Target, a putative DnaK suppressor protein from Pseudomonadota: MDVTVFRKLILAEIAELEGLSKSSKSGRDPVTLDQQSVGRLSRMDAMQQQSMDLAREERRQQRLIILAAALQRIEADDYGYCLGCDEPIKPARLQIDPAVTTCVSCAV

Starting nanobody: QVQLVESGGGLVQAGGSLRLSCAASGFTSRPIYMAWYRQAPGKEREWVAAIIVLPGSTKYADSVKGRFTISRDNAKNTVYLQMNSLKPEDTAVYYCYVVSSSEYWGQGTQVTVSA

This is the structural model for those sequences.
């Protein structure tokens, strides 16, 4: 199996997610700014937006952990085998998600 | 600018120990994956040990398990490789490798193990 393609996909997704995490950081800051112009409903809307931004960041961090683990499997020459049945995972499935750890049969 | 500076290499007798350090600076994104590689003369570069920074798990090549320990100092942004029970086949240039928003390599530090 040519892992070079999958390594590149993994590194590209890591770079993209780190870029999104960095550019969205201000949306995760506490809502504290203009007390005189912020009513109770406007404050609740701002806190809801902060909550959604925090949830998006948490999902990105979870994906980064999964991608780092996939990179480790490549570097250890341990990549491309299903954790459920130990058979090779089809390359087409790895092209869709290079961090997947199970074949289609074991994922069901 | 991102810099990785390895240190701690040198000449040591078989059975001895060395501790390699990799000081990382200039990162604007946190490290995700930190590792050591080595390249012996006439051979391809090979992976030795790694930290997956979250949750902090460590992994080792079979050839070094039980002898080498990778660790990290978050406050100093430094990764270490403690190498014990060194063998002549551990002789190589050791490279620090860090992934954050990009991948980065150090320049390498020579480790020579004499019989």
């Amino acid at each position: 199996m040519d892992v070079t393609v999958f390594r590149k996909l993994i590194l590209a997704e890591i770079a993209e997610l780190e870029g999104l995490s960095k550019s969205s950081k201000s949306g995760r800051d506490p809502v504290t700014l203009d007390q005189q112009s912020v009513g109770r409903l406007s404050r609740m809307d701002a806190m809801q937006q902060q909550s959604m931004d925090l949830a998006r960041e948490e999902r990105r961090q979870q994906r980064l952990i999964i991608l780092a683990a996939a990179l480790q499997r490549i570097e250890a020459d341990d990549y491309g085998y299903c954790l459920g049945c130990d058979e090779p995972i089809k390359p087409a499935r790895l092209q869709i998600d290079p961090a997947v750890t199970t074949c289609v049969s074991c994922a069901v | 600018q991102v810099q990785l500076v390895e240190s701690g290499g040198g000449l040591v007798q078989a059975g001895g120990s060395l501790r390699l350090s990799c000081a990382a600076s200039g990162f604007t994104s946190r490290p995700i994956y930190m590792a050591w590689y080595r390249q012996a003369p006439g051979k391809e570069r090979e992976w030795v040990a790694a930290i997956i920074v979250l949750p902090g798990s460590t992994k080792y090549a079979d050839s070094v398990k039980g002898r080498f320990t990778i660790s990290r100092d978050n406050a100093k942004n430094t990764v270490y490789l403690q190498m014990n029970s060194l063998k002549p086949e551990d002789t190589a240039v050791y490279y620090c490798y860090v992934v954050s928003s990009s991948e980065y390599w150090g320049q390498g530090t020579q480790v020579t193990v004499s019989a």

Numbering is sequential along each chain, not by an antibody scheme. The site is a helical surface running through target residues 11–22 and 57–76, with Arg7 nearby. The nanobody's CDR1 reaches target Glu18, Lys22, Gln61, Leu71 and Gln72, and CDR2 covers target Ile65, Ala69 and Gln72. CDR3 meets target Arg7, Leu11 and Ile14, while framework Tyr37 and Trp47 lie beside target Glu75.

All structures and outcomes here come from computational prediction, not from measurement. Each variant is built on, and compared with, the best design so far, called the incumbent.

## Position 31

With isoleucine in place of Pro31 in CDR1, the nanobody is predicted to bind more tightly. Neither side chain makes a stable target contact. Neighbouring Arg30, however, trades its hydrogen bond to target Gln61 for bonds to target Ser21 and, through its backbone, Glu18, which it also lies against. Removing the rigid proline may let the loop settle differently. This variant becomes the incumbent.

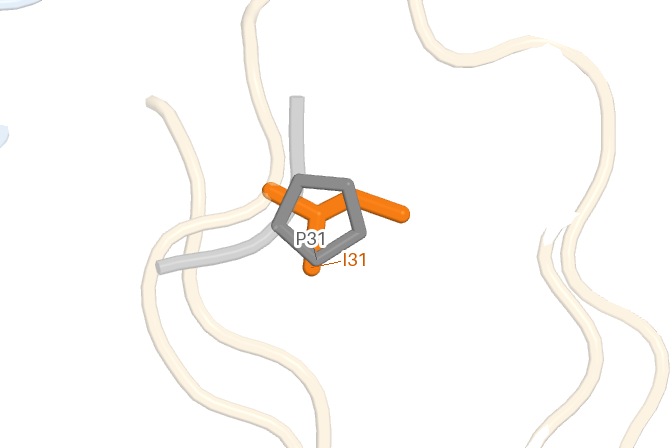
Isoleucine in place of Pro31, with old side chains gray, new ones orange and target residues blue, though none is close enough to draw here. Only one of the repeated predictions is pictured each time, with dashes for its possible hydrogen bonds; the text counts only contacts that most of the models share.

## Positions 29 and 55

Phenylalanine in place of Ser29 (CDR1), with glutamine in place of Pro55 (CDR2), ranks higher. Glancing contacts become packing: Phe29 against target Glu18 and Lys22, whose carbon stems can support a ring, and Gln55 against target Ile65. Binder Leu54 gains target Gln61 and Leu64, and Ile52 shifts from Gln72 toward Ala69, although binder Thr28 and Tyr33 each lose a hydrogen bond. The benefit cannot be divided between the substitutions, and both are kept.

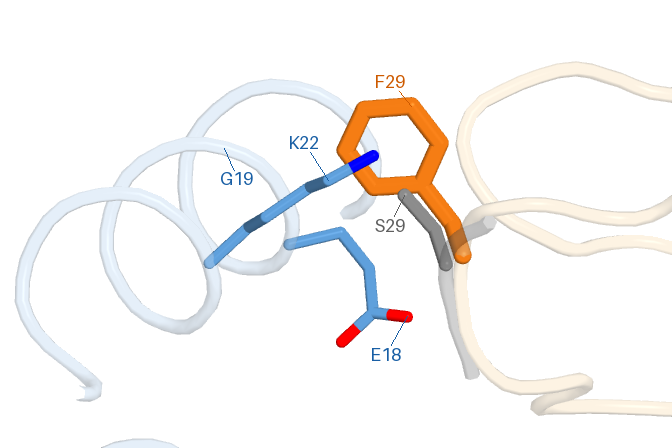
Phenylalanine in place of Ser29, with target Glu18, Gly19 and Lys22.

## Positions 30 and 100

Asparagine in place of Arg30 and histidine in place of Ser100 (CDR3) are together predicted to diminish binding. Arg30 forms salt bridges with target Glu18 and Glu57 and a hydrogen bond to Ser21; short, neutral asparagine only grazes them. His100 gains a hydrogen bond and packing with target Glu18, but binder Phe29 and Ile32 lose their packing there. The CDR1 losses probably outweigh that gain, and the incumbent stays.

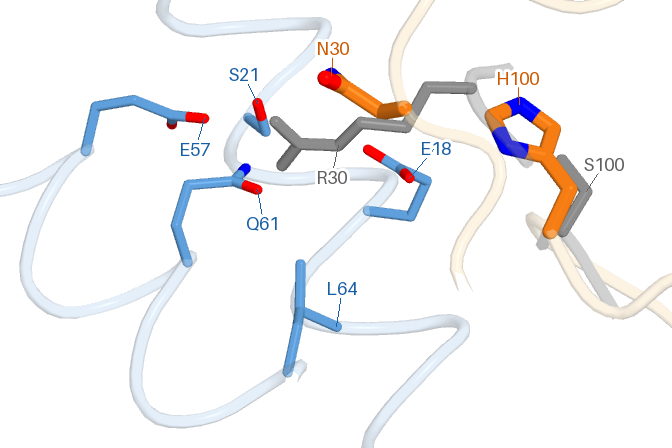
Asparagine in place of Arg30 and histidine in place of Ser100, with target Glu18, Ser21, Glu57, Gln61 and Leu64.

## Positions 33 and 103

A variant with methionine in place of Tyr33 (CDR1) and tyrosine in place of Glu103 (CDR3) ranks far lower and cannot be placed reliably on the target. It gives up both a ring resting on target Leu71 and Gln72 and a salt bridge to target Arg7. Either loss could contribute.

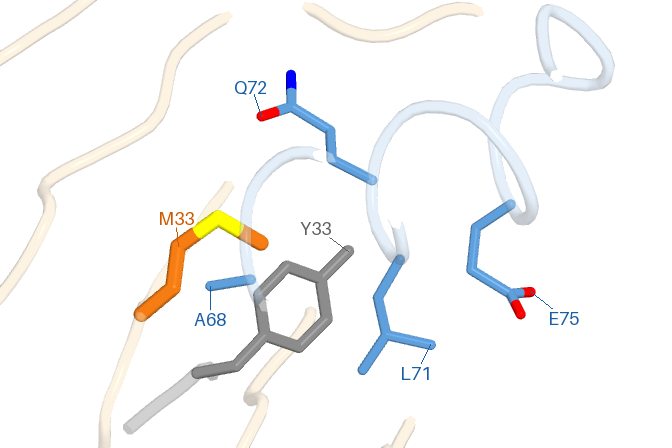
Methionine in place of Tyr33, with target Ala68, Leu71, Gln72 and Glu75.

## Positions 54 and 100

Tyrosine in place of Leu54 (CDR2), alongside phenylalanine in place of Ser100, is predicted to be very harmful, leaving the binding orientation uncertain. In the incumbent, Leu54 fits against target Gln61, Leu64 and Ile65, while Ser100 just brushes target Ile14 and Glu18. An aromatic ring might crowd either spot.

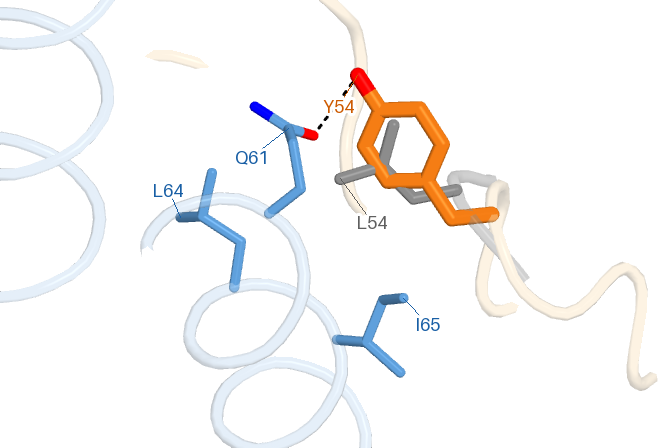
Tyrosine in place of Leu54, with target Gln61, Leu64 and Ile65.

## Positions 28 and 97

Valine in place of Thr28 (CDR1) and arginine in place of Tyr97 (CDR3) are jointly predicted to boost binding. Tyr97 hydrogen-bonds to target Arg7, whereas Arg97 pairs with the negative charge of target Glu75. Val28 makes no lasting contact, giving up a backbone hydrogen bond to target Lys22. Binder Phe29 extends onto target Ser21 and Tyr33 regains its bond to Gln72, while Arg30's backbone bond to Glu18 and Glu103's salt bridge with Arg7 disappear. The new charge pair is a plausible cause, though it is not tested alone. Both substitutions join the incumbent.

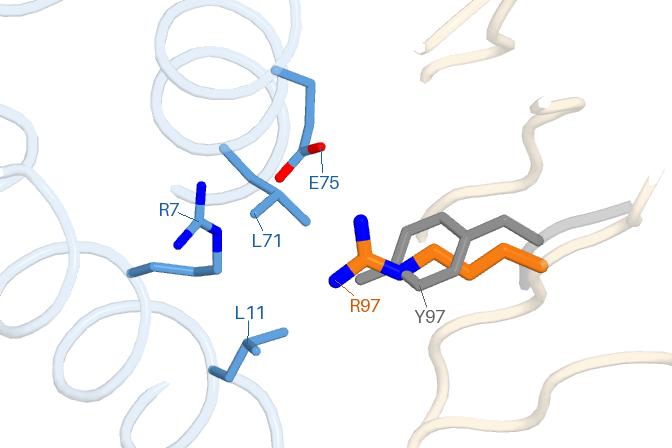
Arginine in place of Tyr97, with target Arg7, Leu11, Leu71 and Glu75.

## Positions 54 and 100 again

With methionine in place of Leu54 and tyrosine in place of Ser100, the nanobody is predicted to bind much more weakly, and no dependable complex emerges. Methionine is hydrophobic like leucine, but its unbranched chain may fit target Leu64 and Ile65 less well. The aromatic ring at binder position 100, shared with the earlier variant at these positions, is equally suspect.

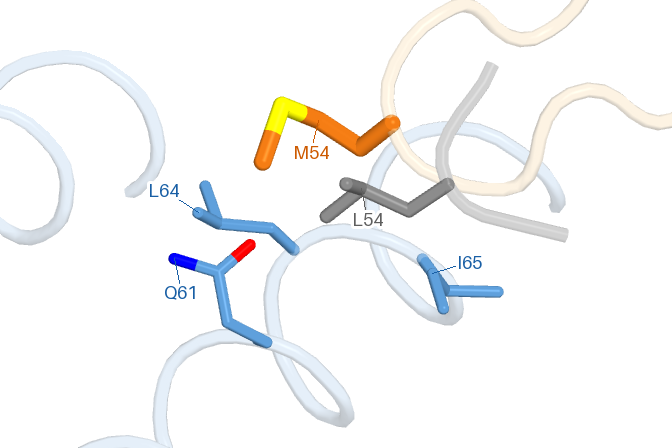
Methionine in place of Leu54, with target Gln61, Leu64 and Ile65.

## Positions 28 and 55

Threonine in place of Val28 and proline in place of Gln55 give a variant that ranks far lower, without a trustworthy placement. Val28 has no regular target contact to lose, but Gln55 lies against target Ile65. Both restored residues are present in the starting nanobody, so their effect seems to depend on the surrounding sequence.

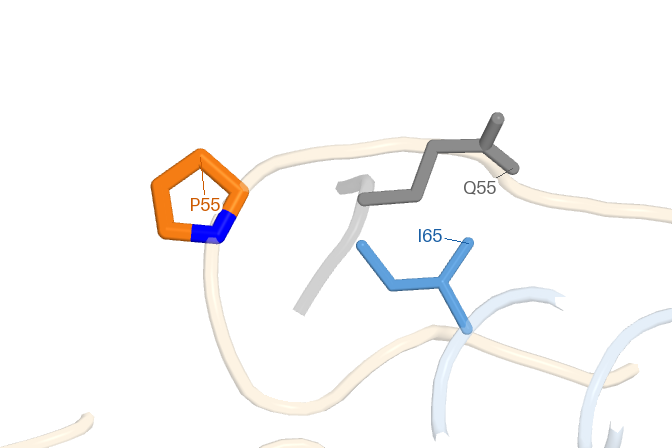
Proline in place of Gln55, laid onto the incumbent's pose, with target Ile65.

## Positions 50 and 59

In CDR2, asparagine in place of Ala50 plus aspartate in place of Lys59 is predicted to diminish binding sharply. Asn50 presses on target Gln72, which alanine hardly reaches, and Asp59 adds a hydrogen bond to the packing that lysine makes there. Yet binder Trp47 and Tyr33 lose, respectively, their packing and hydrogen bond with Gln72, and binder Arg97 approaches the like-charged target Arg7. The new contacts appear to displace more useful ones.

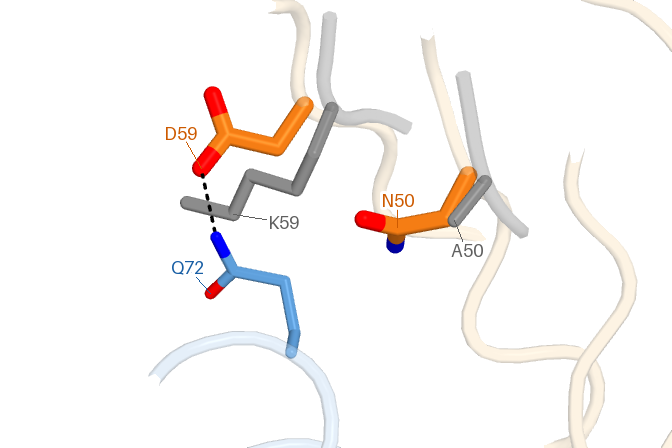
Aspartate in place of Lys59 and asparagine in place of Ala50, with target Gln72.

## Positions 33 and 50

Leucine in place of both Tyr33 and Ala50 is predicted to be strongly harmful. Leu33 only skims target Ala68 and Leu71, and has no hydroxyl to bond with Gln72. Leu50 meets target Gln72, but binder Trp47 again loses it, suggesting little spare room there. Binder Val99 also leaves target Leu11, and Arg97 nears target Arg7, although Glu103 recovers its salt bridge.

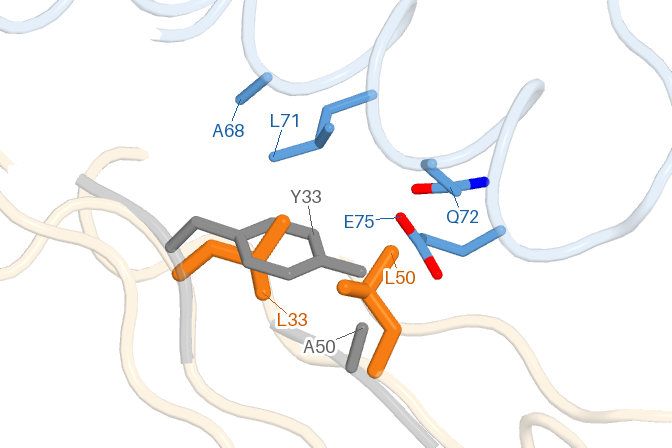
Leucine in place of Tyr33 and Ala50, with target Ala68, Leu71, Gln72 and Glu75.

## Positions 55 and 97

Lysine in place of Gln55, combined with phenylalanine in place of Arg97, ranks far lower and yields no convincing binding geometry. Phenylalanine cannot form the salt bridge to target Glu75, and lysine puts a charge where glutamine rests on hydrophobic target Ile65. Their separate effects are unresolved.

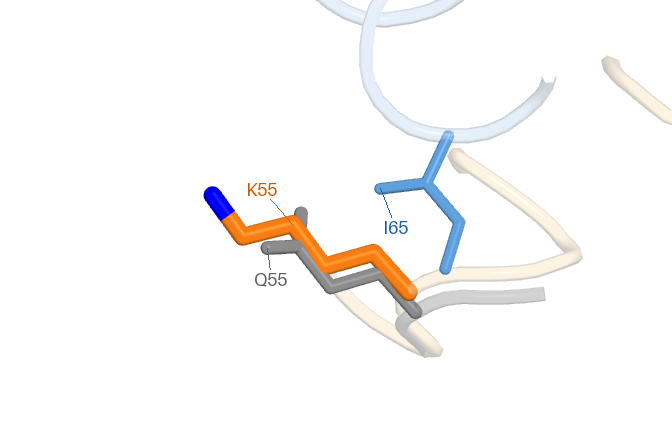
Lysine in place of Gln55, laid onto the incumbent's pose, with target Ile65.

## Position 30

Lysine in place of Arg30 is predicted to diminish binding greatly, and the complex is no longer modelled with confidence. Since the charge is preserved, charge alone seems insufficient. Arginine's broad guanidinium group donates hydrogen bonds in several directions, which may be needed to engage target Glu18, Ser21 and Glu57 at once.

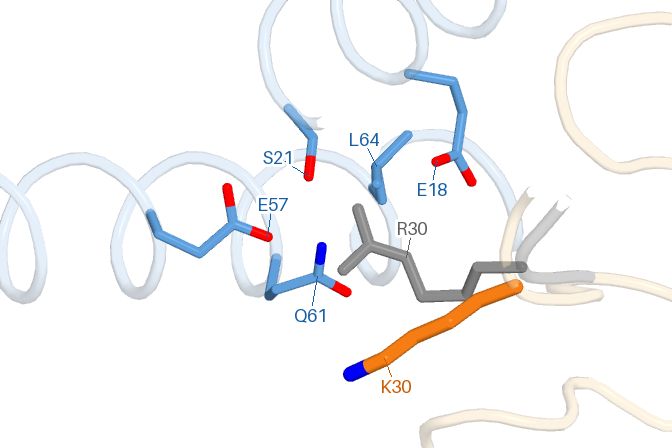
Lysine in place of Arg30, with target Glu18, Ser21, Glu57, Gln61 and Leu64.

## Position 33

With threonine in place of Tyr33, the variant is predicted to bind far more weakly. The nanobody adopts a different pose, in which Thr33 makes only light contact with target Ile65 and Ala69. Threonine has a hydroxyl but lacks the ring and reach to engage target Leu71 and Gln72. The methionine and leucine variants also fit a need for that ring.

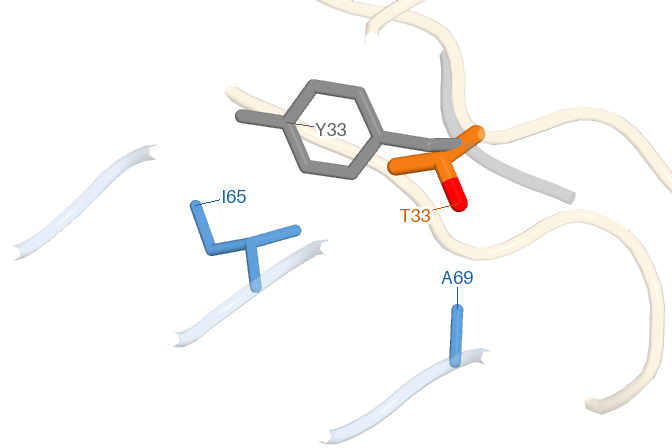
Threonine in place of Tyr33, the old binder laid onto the new pose, with target Ile65 and Ala69.

## Positions 52 and 54

Leucine in place of Ile52 (CDR2) and aspartate in place of Leu54 rank far lower, with no well-defined docking position. Ile52 covers the small target residues Ala68 and Ala69, where altered branching could spoil the fit. Aspartate would bring a charge against hydrophobic target Leu64 and Ile65. That mismatch is chemically the likelier cause, but it is not isolated.

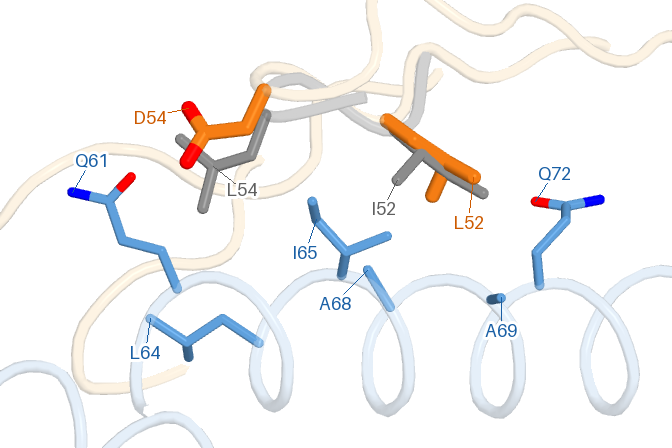
Leucine in place of Ile52 and aspartate in place of Leu54, laid onto the incumbent's pose, with target Gln61, Leu64, Ile65, Ala68, Ala69 and Gln72.

## Position 55

Isoleucine in place of Gln55 is predicted to be very harmful. Both side chains pack against target Ile65, so the local contact does not explain the drop. Binder Phe29 loses target Ser21, Tyr33 its bond to Gln72, and Tyr37 its packing on Glu75, while binder Val28, Arg30 and Ile52 gain contacts. A shift across the whole interface may be responsible.

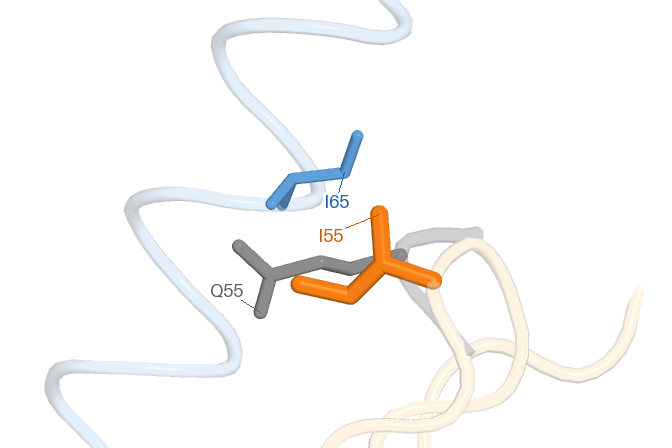
Isoleucine in place of Gln55, with target Ile65.

## Positions 30 and 52

A variant with lysine in place of Arg30 and histidine in place of Ile52 ranks far lower, and its placement is unreliable. Histidine's polar ring may suit target Ala68 and Ala69 poorly. However, Lys30 alone has the same outcome, so little can be inferred about position 52.

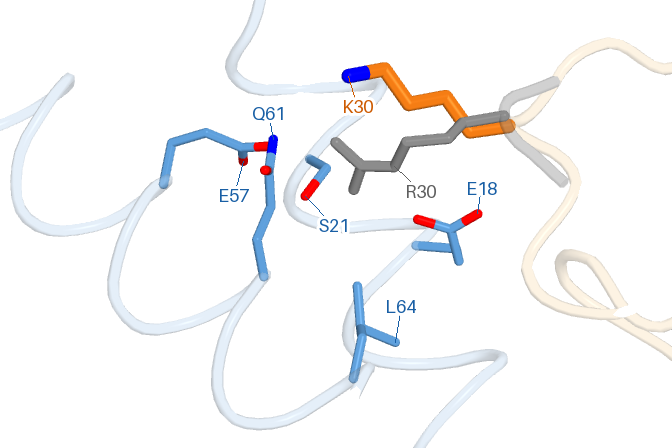
Lysine in place of Arg30, laid onto the incumbent's pose, with target Glu18, Ser21, Glu57, Gln61 and Leu64.

## The best design and the target's preferences

The best design carries Val28, Phe29, Ile31, Gln55 and Arg97. It ranks far higher than the starting nanobody, and its interface is predicted with confidence.

Final sequence: QVQLVESGGGLVQAGGSLRLSCAASGFVFRIIYMAWYRQAPGKEREWVAAIIVLQGSTKYADSVKGRFTISRDNAKNTVYLQMNSLKPEDTAVYYCRVVSSSEYWGQGTQVTVSA

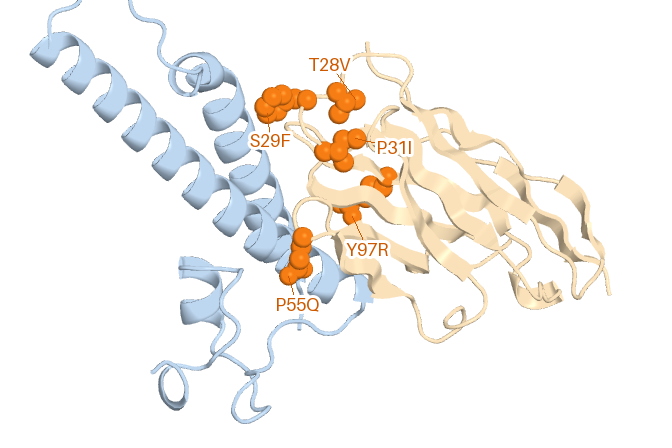
The final complex, with the target pale blue, the binder pale orange and side chains that differ from the start as orange spheres.

The predictions favor arginine at binder position 30, bridging target Glu18 and Glu57, and tyrosine at 33, against target Leu71 and Gln72. They also favor glutamine over isoleucine at 55, and isoleucine over proline at 31. Each of these preferences is supported by a single substitution.

Paired substitutions suggest, less firmly, an aromatic residue at binder position 29 over target Glu18 and Lys22, a positive charge at 97 facing target Glu75, and branched hydrophobic residues at 52 and 54 along target Leu64 to Ala69. Binder Ile32 and Val99 cover the hydrophobic patch around target Ile14, and Tyr37 and Trp47 flank target Glu75, though none of these is varied.

The predictions argue against replacing binder Arg30, even with lysine, or removing the Tyr33 ring. More tentatively, they disfavor a charge at 54 and larger side chains at 50 or 100, where added contacts can come at the expense of those already holding the interface.